# Fitting a minibinder to adenosylcobinamide kinase

On adenosylcobinamide kinase from Oscillospiraceae, our 91-residue helical binder covers a surface built largely from loops. One mixes prolines with acidic side chains, another offers a phenylalanine among polar neighbours, and the start of a helix adds a small nonpolar patch. All structures and binding outcomes here come from computation, not measurement.

Target sequence: MTVFITGGCKNGKSTFALQCALSLSERRPRYYVATMEPPCDADELERIRIHRAARAGKGFVTLEQGRNLPVCLEQADHSGVFLLDSVTALLANEMFPTNAQPDETATERIAADLGTFLGAVEHAVVVSDYLYGDGIAYDPVTERYRRGLAYLDRFLAERCDCVVEICLGRPVAHKGRLPALEGKT

Starting binder: SFKRFFEKLRSYLEEEAEKIVKKFELSEEKQKKLQEFLENFAKNWGEWLIKKAKEEGGDDEESAIKTLEFYAPLVKMVFSRQGTNFLYKLQ

The predicted pose of the binder on its target:
Amino acid sequence: MTVFITGGCKNGKSTFALQCALSLSERRPRYYVATMEPPCDADELERIRIHRAARAGKGFVTLEQGRNLPVCLEQADHSGVFLLDSVTALLANEMFPTNAQPDETATERIAADLGTFLGAVEHAVVVSDYLYGDGIAYDPVTERYRRGLAYLDRFLAERCDCVVEICLGRPVAHKGRLPALEGKT
Amino acid sequence: SFKRFFEKLRSYLEEEAEKIVKKFELSEEKQKKLQEFLENFAKNWGEWLIKKAKEEGGDDEESAIKTLEFYAPLVKMVFSRQGTNFLYKLQ
Repeated sequence: MTVFITGGCKNGKSTFALQCALSLSERRPRYYVATMEPPCDADELERIRIHRAARAGKGFVTLEQGRNLPVCLEQADHSGVFLLDSVTALLANEMFPTNAQPDETATERIAADLGTFLGAVEHAVVVSDYLYGDGIAYDPVTERYRRGLAYLDRFLAERCDCVVEICLGRPVAHKGRLPALEGKT
Repeated sequence: SFKRFFEKLRSYLEEEAEKIVKKFELSEEKQKKLQEFLENFAKNWGEWLIKKAKEEGGDDEESAIKTLEFYAPLVKMVFSRQGTNFLYKLQ
């Protein structure tokens, strides 16, 4: 089962994503695909600490994969549950390589990589941080980055079994049914 | 050429670099390395922005400056993140 989770920042999206991954995994291996590259500031460091604490003791294996998403599958059990956090960071990493010009092919390459990833694993929870339903861009990025993320969001919405938006901390199913939130451990 | 364009680009990046220097209380050696990173970033992103302006039919310096102003929030954000990450890797 594949679940795509979208919505604004700071509104319980990570908590809901974790609960979905716990509910889908039961006794399966649990993987957290960390796409945020090494922390840059204190706010990002604190976010990483909070997310790690929330996963502590829940049996997640962290796969650090900021680029080339399918590579993370080489050392993982594909029957497990994969929590991909996040597509937003993945796009930024691939679009804006260090010591190079912006990569204008990144969006298409990531769509192909996501297709490969979703086709190879039995269960995935995929997270995007952007809010695009209210017409207000709270992100400081340009139109190009915003269009790339919107393209990937549409790609995921078409490919995933379930699409959930977190609106004001509340999950709203746009496709499929909300996963049962039984992962209370 | 494009001297004014690159002066404006560097001005944006130097503002962000000053914030990084103060936030992490960088040594003189690390400030020098951040400046080297800034120059390489300005070269890569400057060439990209000039290319973007040409794709819109503007092959002159004023078109490149207009394109820089359109992309300025993105340029500053990417520089701040990559510059900070660069310094993190020096530790």

Initially, binder Trp45, Leu74 and Val78 gather around target Phe96, while binder Thr84 and Tyr88 reach target Cys40 and Pro39. Each candidate mutates the incumbent, the best binder so far, and is compared with it.

## 1. Leu74Asp

Does Leu74Asp favour or disfavour binding?

Prediction: It does neither, so the incumbent stays.

In binder helix 3, leucine rests against target Phe96 and Thr142, whereas aspartate only grazes Val141 and Thr142. That packing seems dispensable in the starting design.

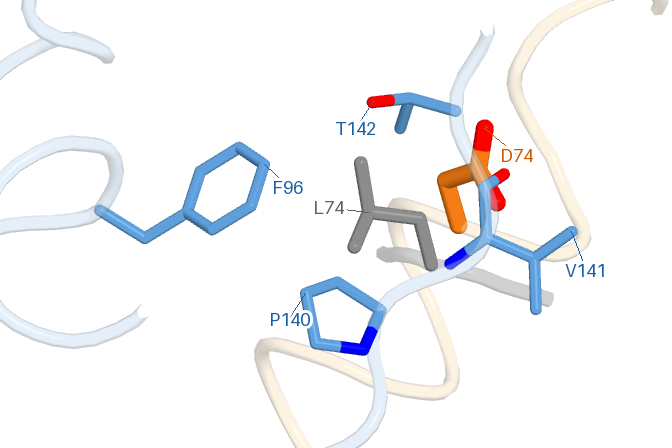
Leu74Asp, with the old side chain in gray, the new in orange, and target Phe96, Pro140, Val141 and Thr142 in blue. In every panel, a dashed line is a polar contact in that particular model; the text counts only contacts that most of the models share.

## 2. Asn44Arg

Would Asn44Arg hurt how this binder sticks?

Prediction: Yes, it should hurt.

Asparagine in helix 2 lies against target Ala100 and Gln101. Arginine still engages that loop, but binder Asn40 and Glu47 lose their hydrogen bonds to it, suggesting that the longer side chain disturbs its neighbours.

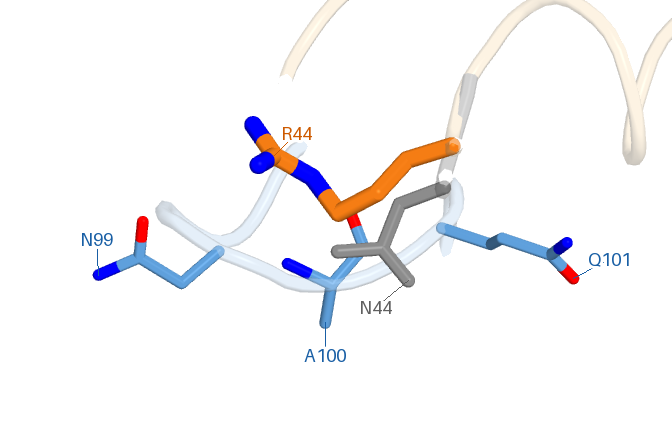
Asn44Arg beside target Asn99, Ala100 and Gln101.

## 3. Trp48Ile, Pro73Tyr and Thr84Val

Is this triple mutant better, worse or the same as the incumbent?

Prediction: Far worse.

Binder Trp48, in helix 2, covers target Gln101, Pro102 and Arg144 and hydrogen-bonds to Glu104. In helix 3, Thr84 meets target Cys40, while Pro73 has no steady partner. The mutant cannot be placed reliably, and this candidate alone cannot apportion blame.

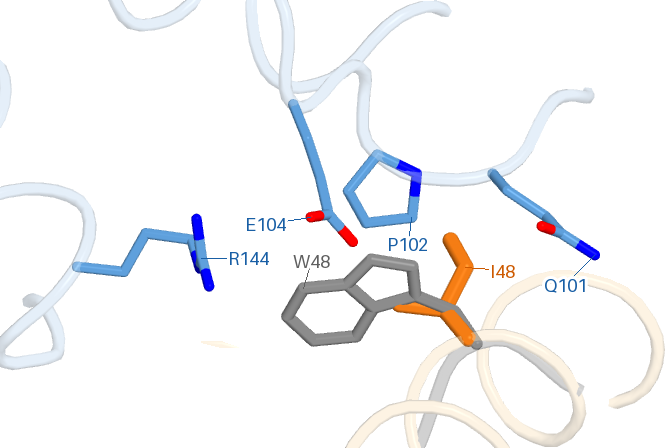
Trp48Ile overlaid on the incumbent's pose, near target Gln101, Pro102, Glu104 and Arg144.

## 4. Tyr88Phe

Does Tyr88Phe favour or disfavour binding?

Prediction: It disfavours binding.

Without its hydroxyl, this helix 3 ring no longer settles against target Pro39. Aromatic rings pair well with proline, and the hydroxyl may help position this one.

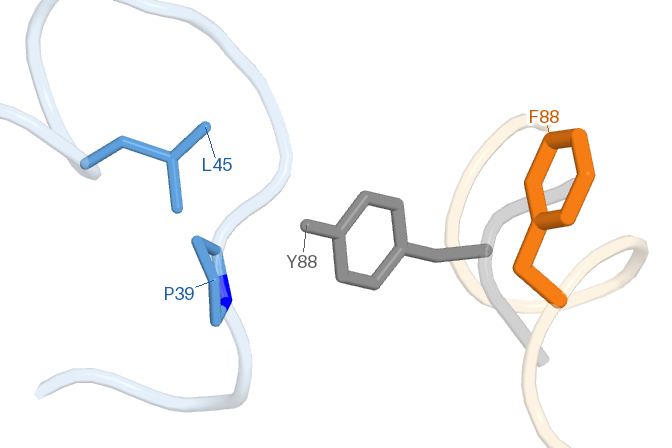
Tyr88Phe near target Pro39 and Leu45.

## 5. Trp48Val

Would Trp48Val weaken the binder's hold?

Prediction: Yes, severely.

No dependable bound arrangement emerges. Valine keeps a hydrophobic character but lacks the broad ring and hydrogen-bond donor that the target's Gln101–Glu104 stretch appears to need.

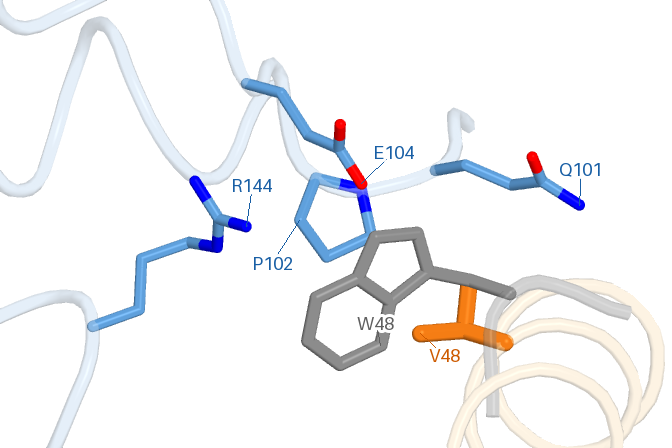
Trp48Val facing target Gln101, Pro102, Glu104 and Arg144.

## 6. Trp48Arg

Is Trp48Arg better, worse or the same for binding?

Prediction: Far worse.

The binder's placement is again uncertain. Arginine is large and can donate hydrogen bonds, so tryptophan's flat aromatic shape probably matters too.

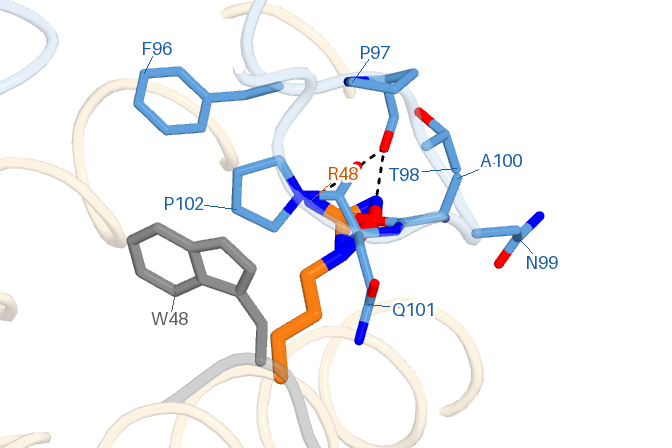
Trp48Arg along the target loop from Phe96 to Pro102.

## 7. Thr84Arg, Asn85Met and Tyr88Trp

Do these helix 3 mutations favour or disfavour binding?

Prediction: They favour it, and all three enter the incumbent.

Arg84 keeps threonine's contact with target Cys40 and adds a salt bridge to Asp41. Met85 presses against target Glu37 and Cys40, where asparagine only skimmed the loop. Trp88 extends beyond target Pro39 to Cys40, Asp41 and Leu45. Larger side chains plausibly cover this acidic loop better, though none earns individual credit.

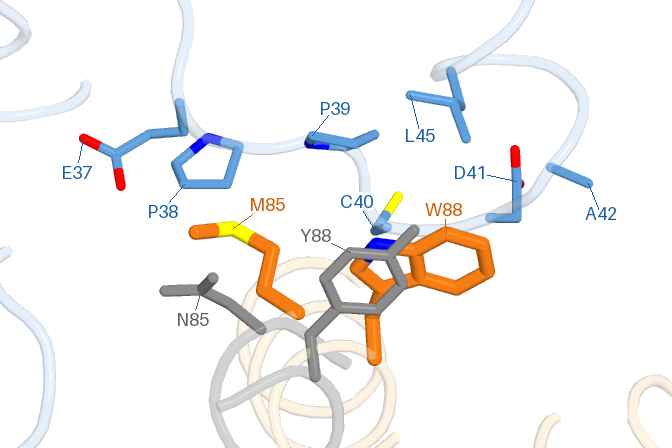
Tyr88Trp and Asn85Met beside target Glu37 through Ala42 and Leu45.

## 8. Glu14Lys

Would Glu14Lys hurt binding?

Prediction: No, likely no real effect. The incumbent stands.

Neither side chain at this helix 1 position holds a target contact, which may explain why reversing the charge matters so little.

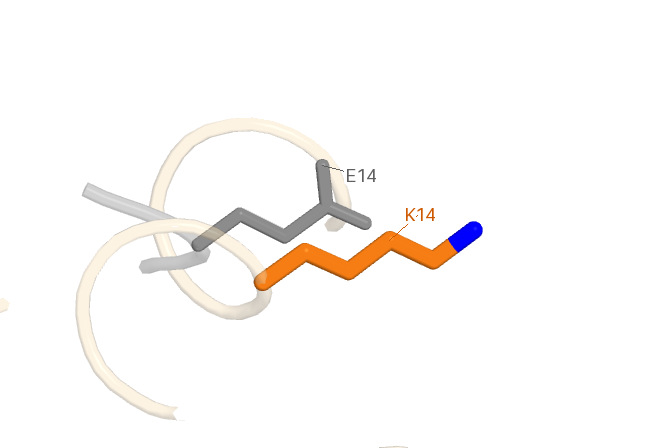
Glu14Lys, with no target residue close enough to show.

## 9. Gln82Asn

How does Gln82Asn compare with the incumbent?

Prediction: Better, and it is carried forward.

Both amides hydrogen-bond from helix 3 to the backbone of target Phe96, but asparagine is one carbon shorter, and the binder shifts. Binder Phe24 gains target Pro39 and Cys40, and binder Phe37 gains target Thr98. This added packing may outweigh the lost salt bridge between binder Arg81 and target Glu44.

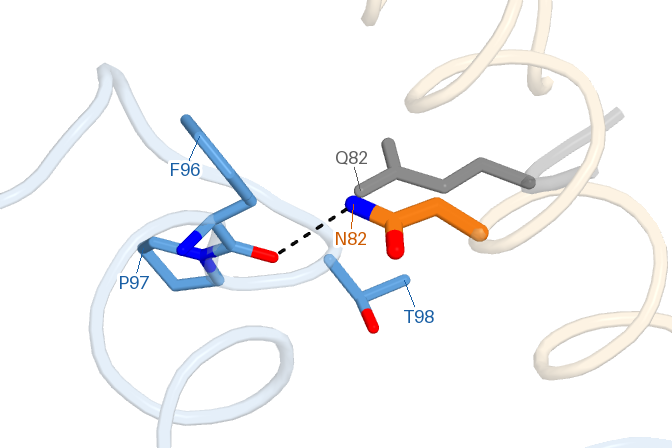
Gln82Asn near target Phe96, Pro97 and Thr98.

## 10. Phe37His

Does Phe37His favour or disfavour binding?

Prediction: It strongly disfavours binding.

Phenylalanine in helix 2 leans on target Thr98, which the smaller, more polar histidine scarcely reaches. Binder Trp88 also loses target Leu45, so the cost may extend across the interface.

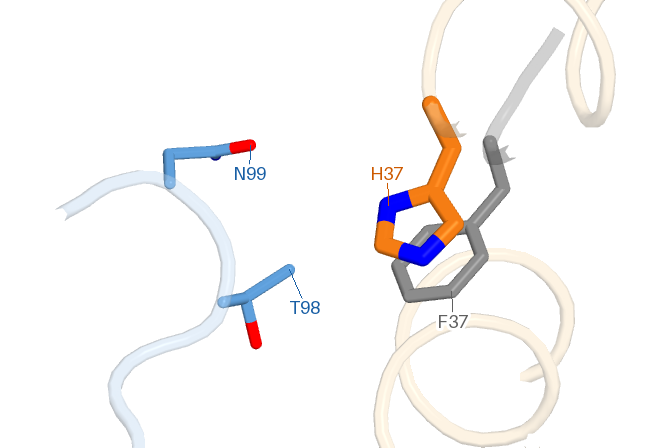
Phe37His beside target Thr98 and Asn99.

## 11. Arg84Lys

Would Arg84Lys hurt how the binder sticks?

Prediction: Yes, badly.

In the shifted incumbent, Arg84 hydrogen-bonds to the backbone of target Pro38 and Pro39. Lysine forms a salt bridge with target Asp41 but loses both bonds, and binder Arg81 lets go of target Glu37 and Pro38. Charge alone apparently cannot replace arginine's branched array of donors.

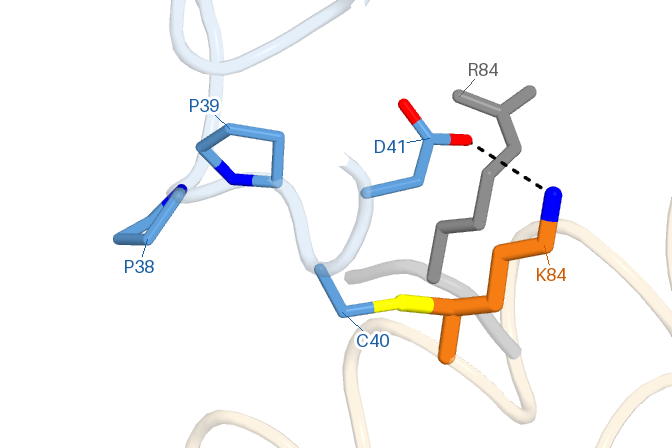
Arg84Lys against target Pro38, Pro39, Cys40 and Asp41.

## 12. Tyr71Phe, Arg84Lys and Phe86Tyr

Is this helix 3 combination better, worse or the same?

Prediction: Far worse.

Position 71 loses a faint contact with target Pro140, and position 86 gains one with target Thr98. Lys84 again forfeits the backbone hydrogen bonds and, given its effect alone, could account for the decline.

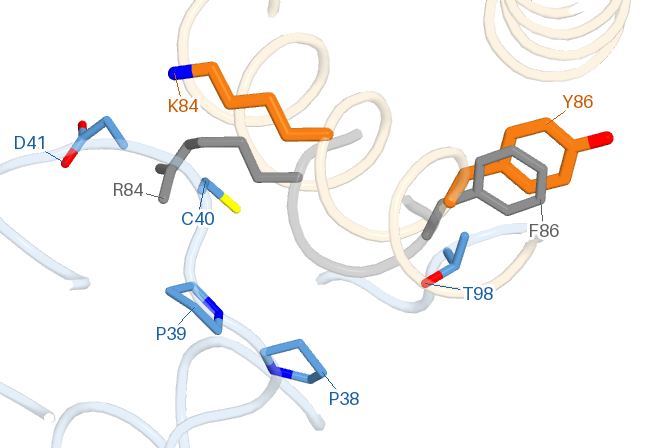
Arg84Lys and Phe86Tyr with target Pro38 through Asp41 and Thr98.

## 13. Pro73Glu, Arg81Leu and Arg84Glu

Do these mutations favour or disfavour binding?

Prediction: They heavily disfavour it.

In the incumbent's helix 3, Pro73 touches target Pro140, while Arg81 pairs with target Glu37 and hydrogen-bonds to Asn93. Removing two arginines and adding two acids could repel the acidic target loop, but the mutant's placement is too uncertain to tell.

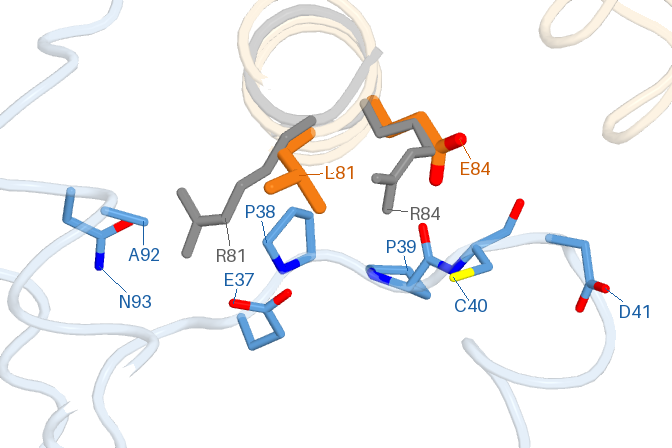
Arg81Leu and Arg84Glu overlaid on the incumbent's pose, near target Glu37 through Asp41, Ala92 and Asn93.

## 14. Phe37Ser, Val78Ile and Arg84Ile

Would this trio hurt binding?

Prediction: Yes, it is expected to hurt.

Binder Ser37 loses target Thr98, Ile78 keeps target Phe96, and Ile84 lies against target Pro38 and Pro39 without hydrogen bonds. The decline is milder than with Phe37His or Arg84Lys alone. New contacts, including binder Trp48 with target Val141, may partly compensate.

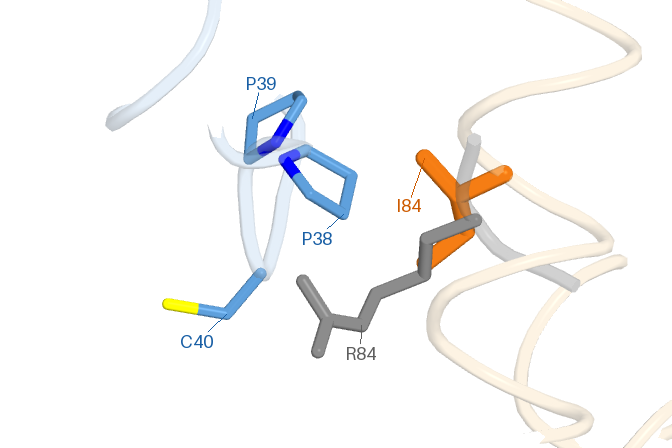
Arg84Ile beside target Pro38, Pro39 and Cys40.

## 15. Trp45Tyr

Is Trp45Tyr better, worse or the same as the incumbent?

Prediction: Far worse.

Tryptophan in helix 2 spans target Phe96 and Pro102, while tyrosine retains only Pro102. A single ring seems too small to bridge them. Binder Phe24 and Arg81 also lose contacts.

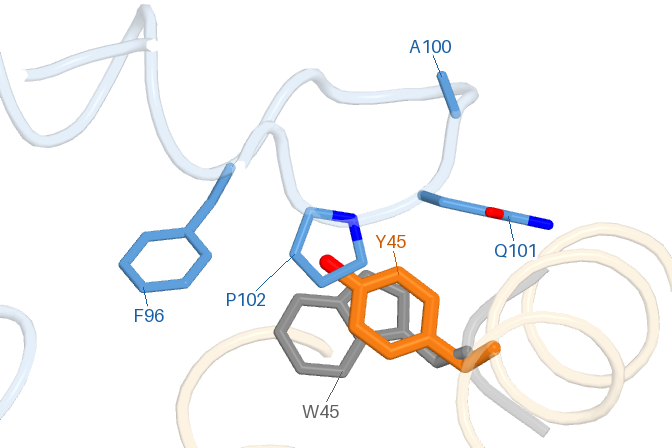
Trp45Tyr near target Phe96, Ala100, Gln101 and Pro102.

## 16. Met85Ala

Does Met85Ala favour or disfavour binding?

Prediction: It strongly disfavours binding.

Methionine now nestles against target Met36 and Pro38, whereas alanine merely brushes Pro38. Binder Phe24 and Arg81 lose packing too, suggesting that the long nonpolar side chain helps seat this loop.

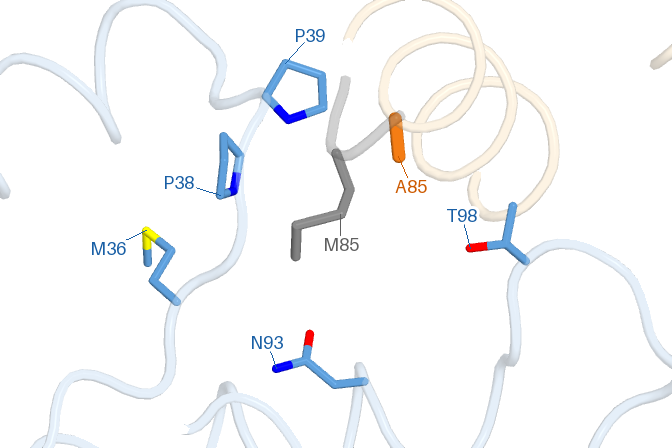
Met85Ala near target Met36, Pro38 and Pro39.

## 17. Phe70Lys

Would Phe70Lys hurt the binder's hold?

Prediction: No, it should actually help, and it becomes the incumbent.

Phenylalanine in helix 3 sits against target Pro140, while lysine only grazes Asp139 and Pro140. A positive charge may suit that aspartate, though no salt bridge appears. Binder Asn44 and Asn82 gain hydrogen bonds to target Gln101 and Pro97, respectively, but the latter also occurs in poorer candidates. The contacts do not fully explain the gain.

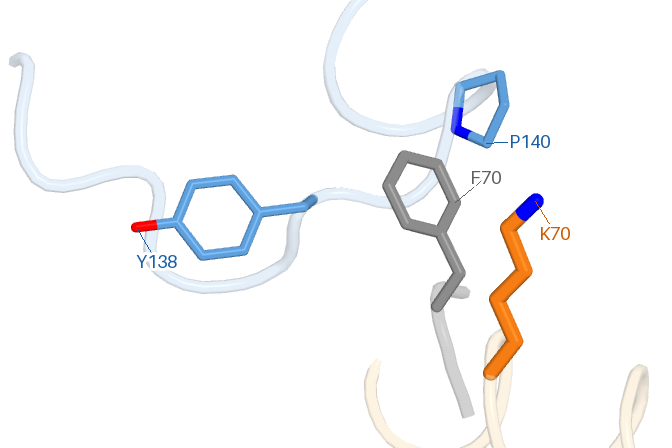
Phe70Lys beside target Tyr138 and Pro140.

## What this target wants

The best design is candidate 17, which carries Phe70Lys, Gln82Asn, Thr84Arg, Asn85Met and Tyr88Trp. It is predicted to bind far better than the start, with a confidently modelled interface.

Final binder: SFKRFFEKLRSYLEEEAEKIVKKFELSEEKQKKLQEFLENFAKNWGEWLIKKAKEEGGDDEESAIKTLEKYAPLVKMVFSRNGRMFLWKLQ

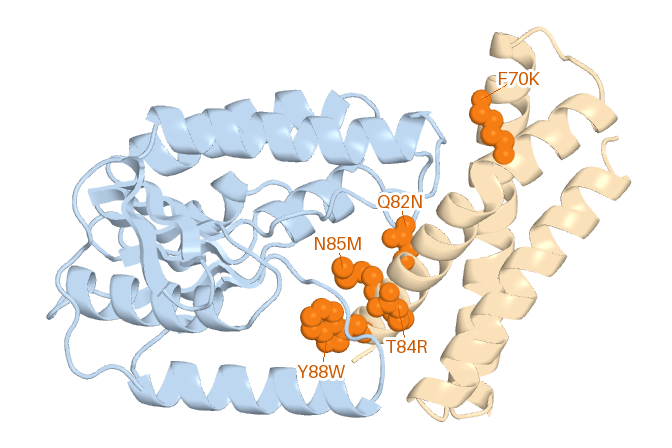
The final complex, with the target pale blue, the binder pale orange and the mutated side chains as orange spheres.

Around the target's Phe96–Glu104 loop, the predictions favour broad aromatics: tryptophan at binder positions 45 and 48, and phenylalanine at 37. They also prefer the short amide of binder Asn82 for bonding to this loop's backbone.

Along the target's Met36–Asp41 loop, they favour arginines at binder positions 81 and 84 for a salt bridge and backbone hydrogen bonds, with binder Phe24, Met85 and Trp88 supplying packing. Near target Asp139, they prefer lysine to phenylalanine at binder position 70.

The predictions argue against shrinking the aromatic anchors or binder Met85, putting arginine at binder position 44 and, more tentatively, facing the acidic loop with acids. Even conservative swaps such as Arg84Lys and Trp45Tyr carry large predicted costs.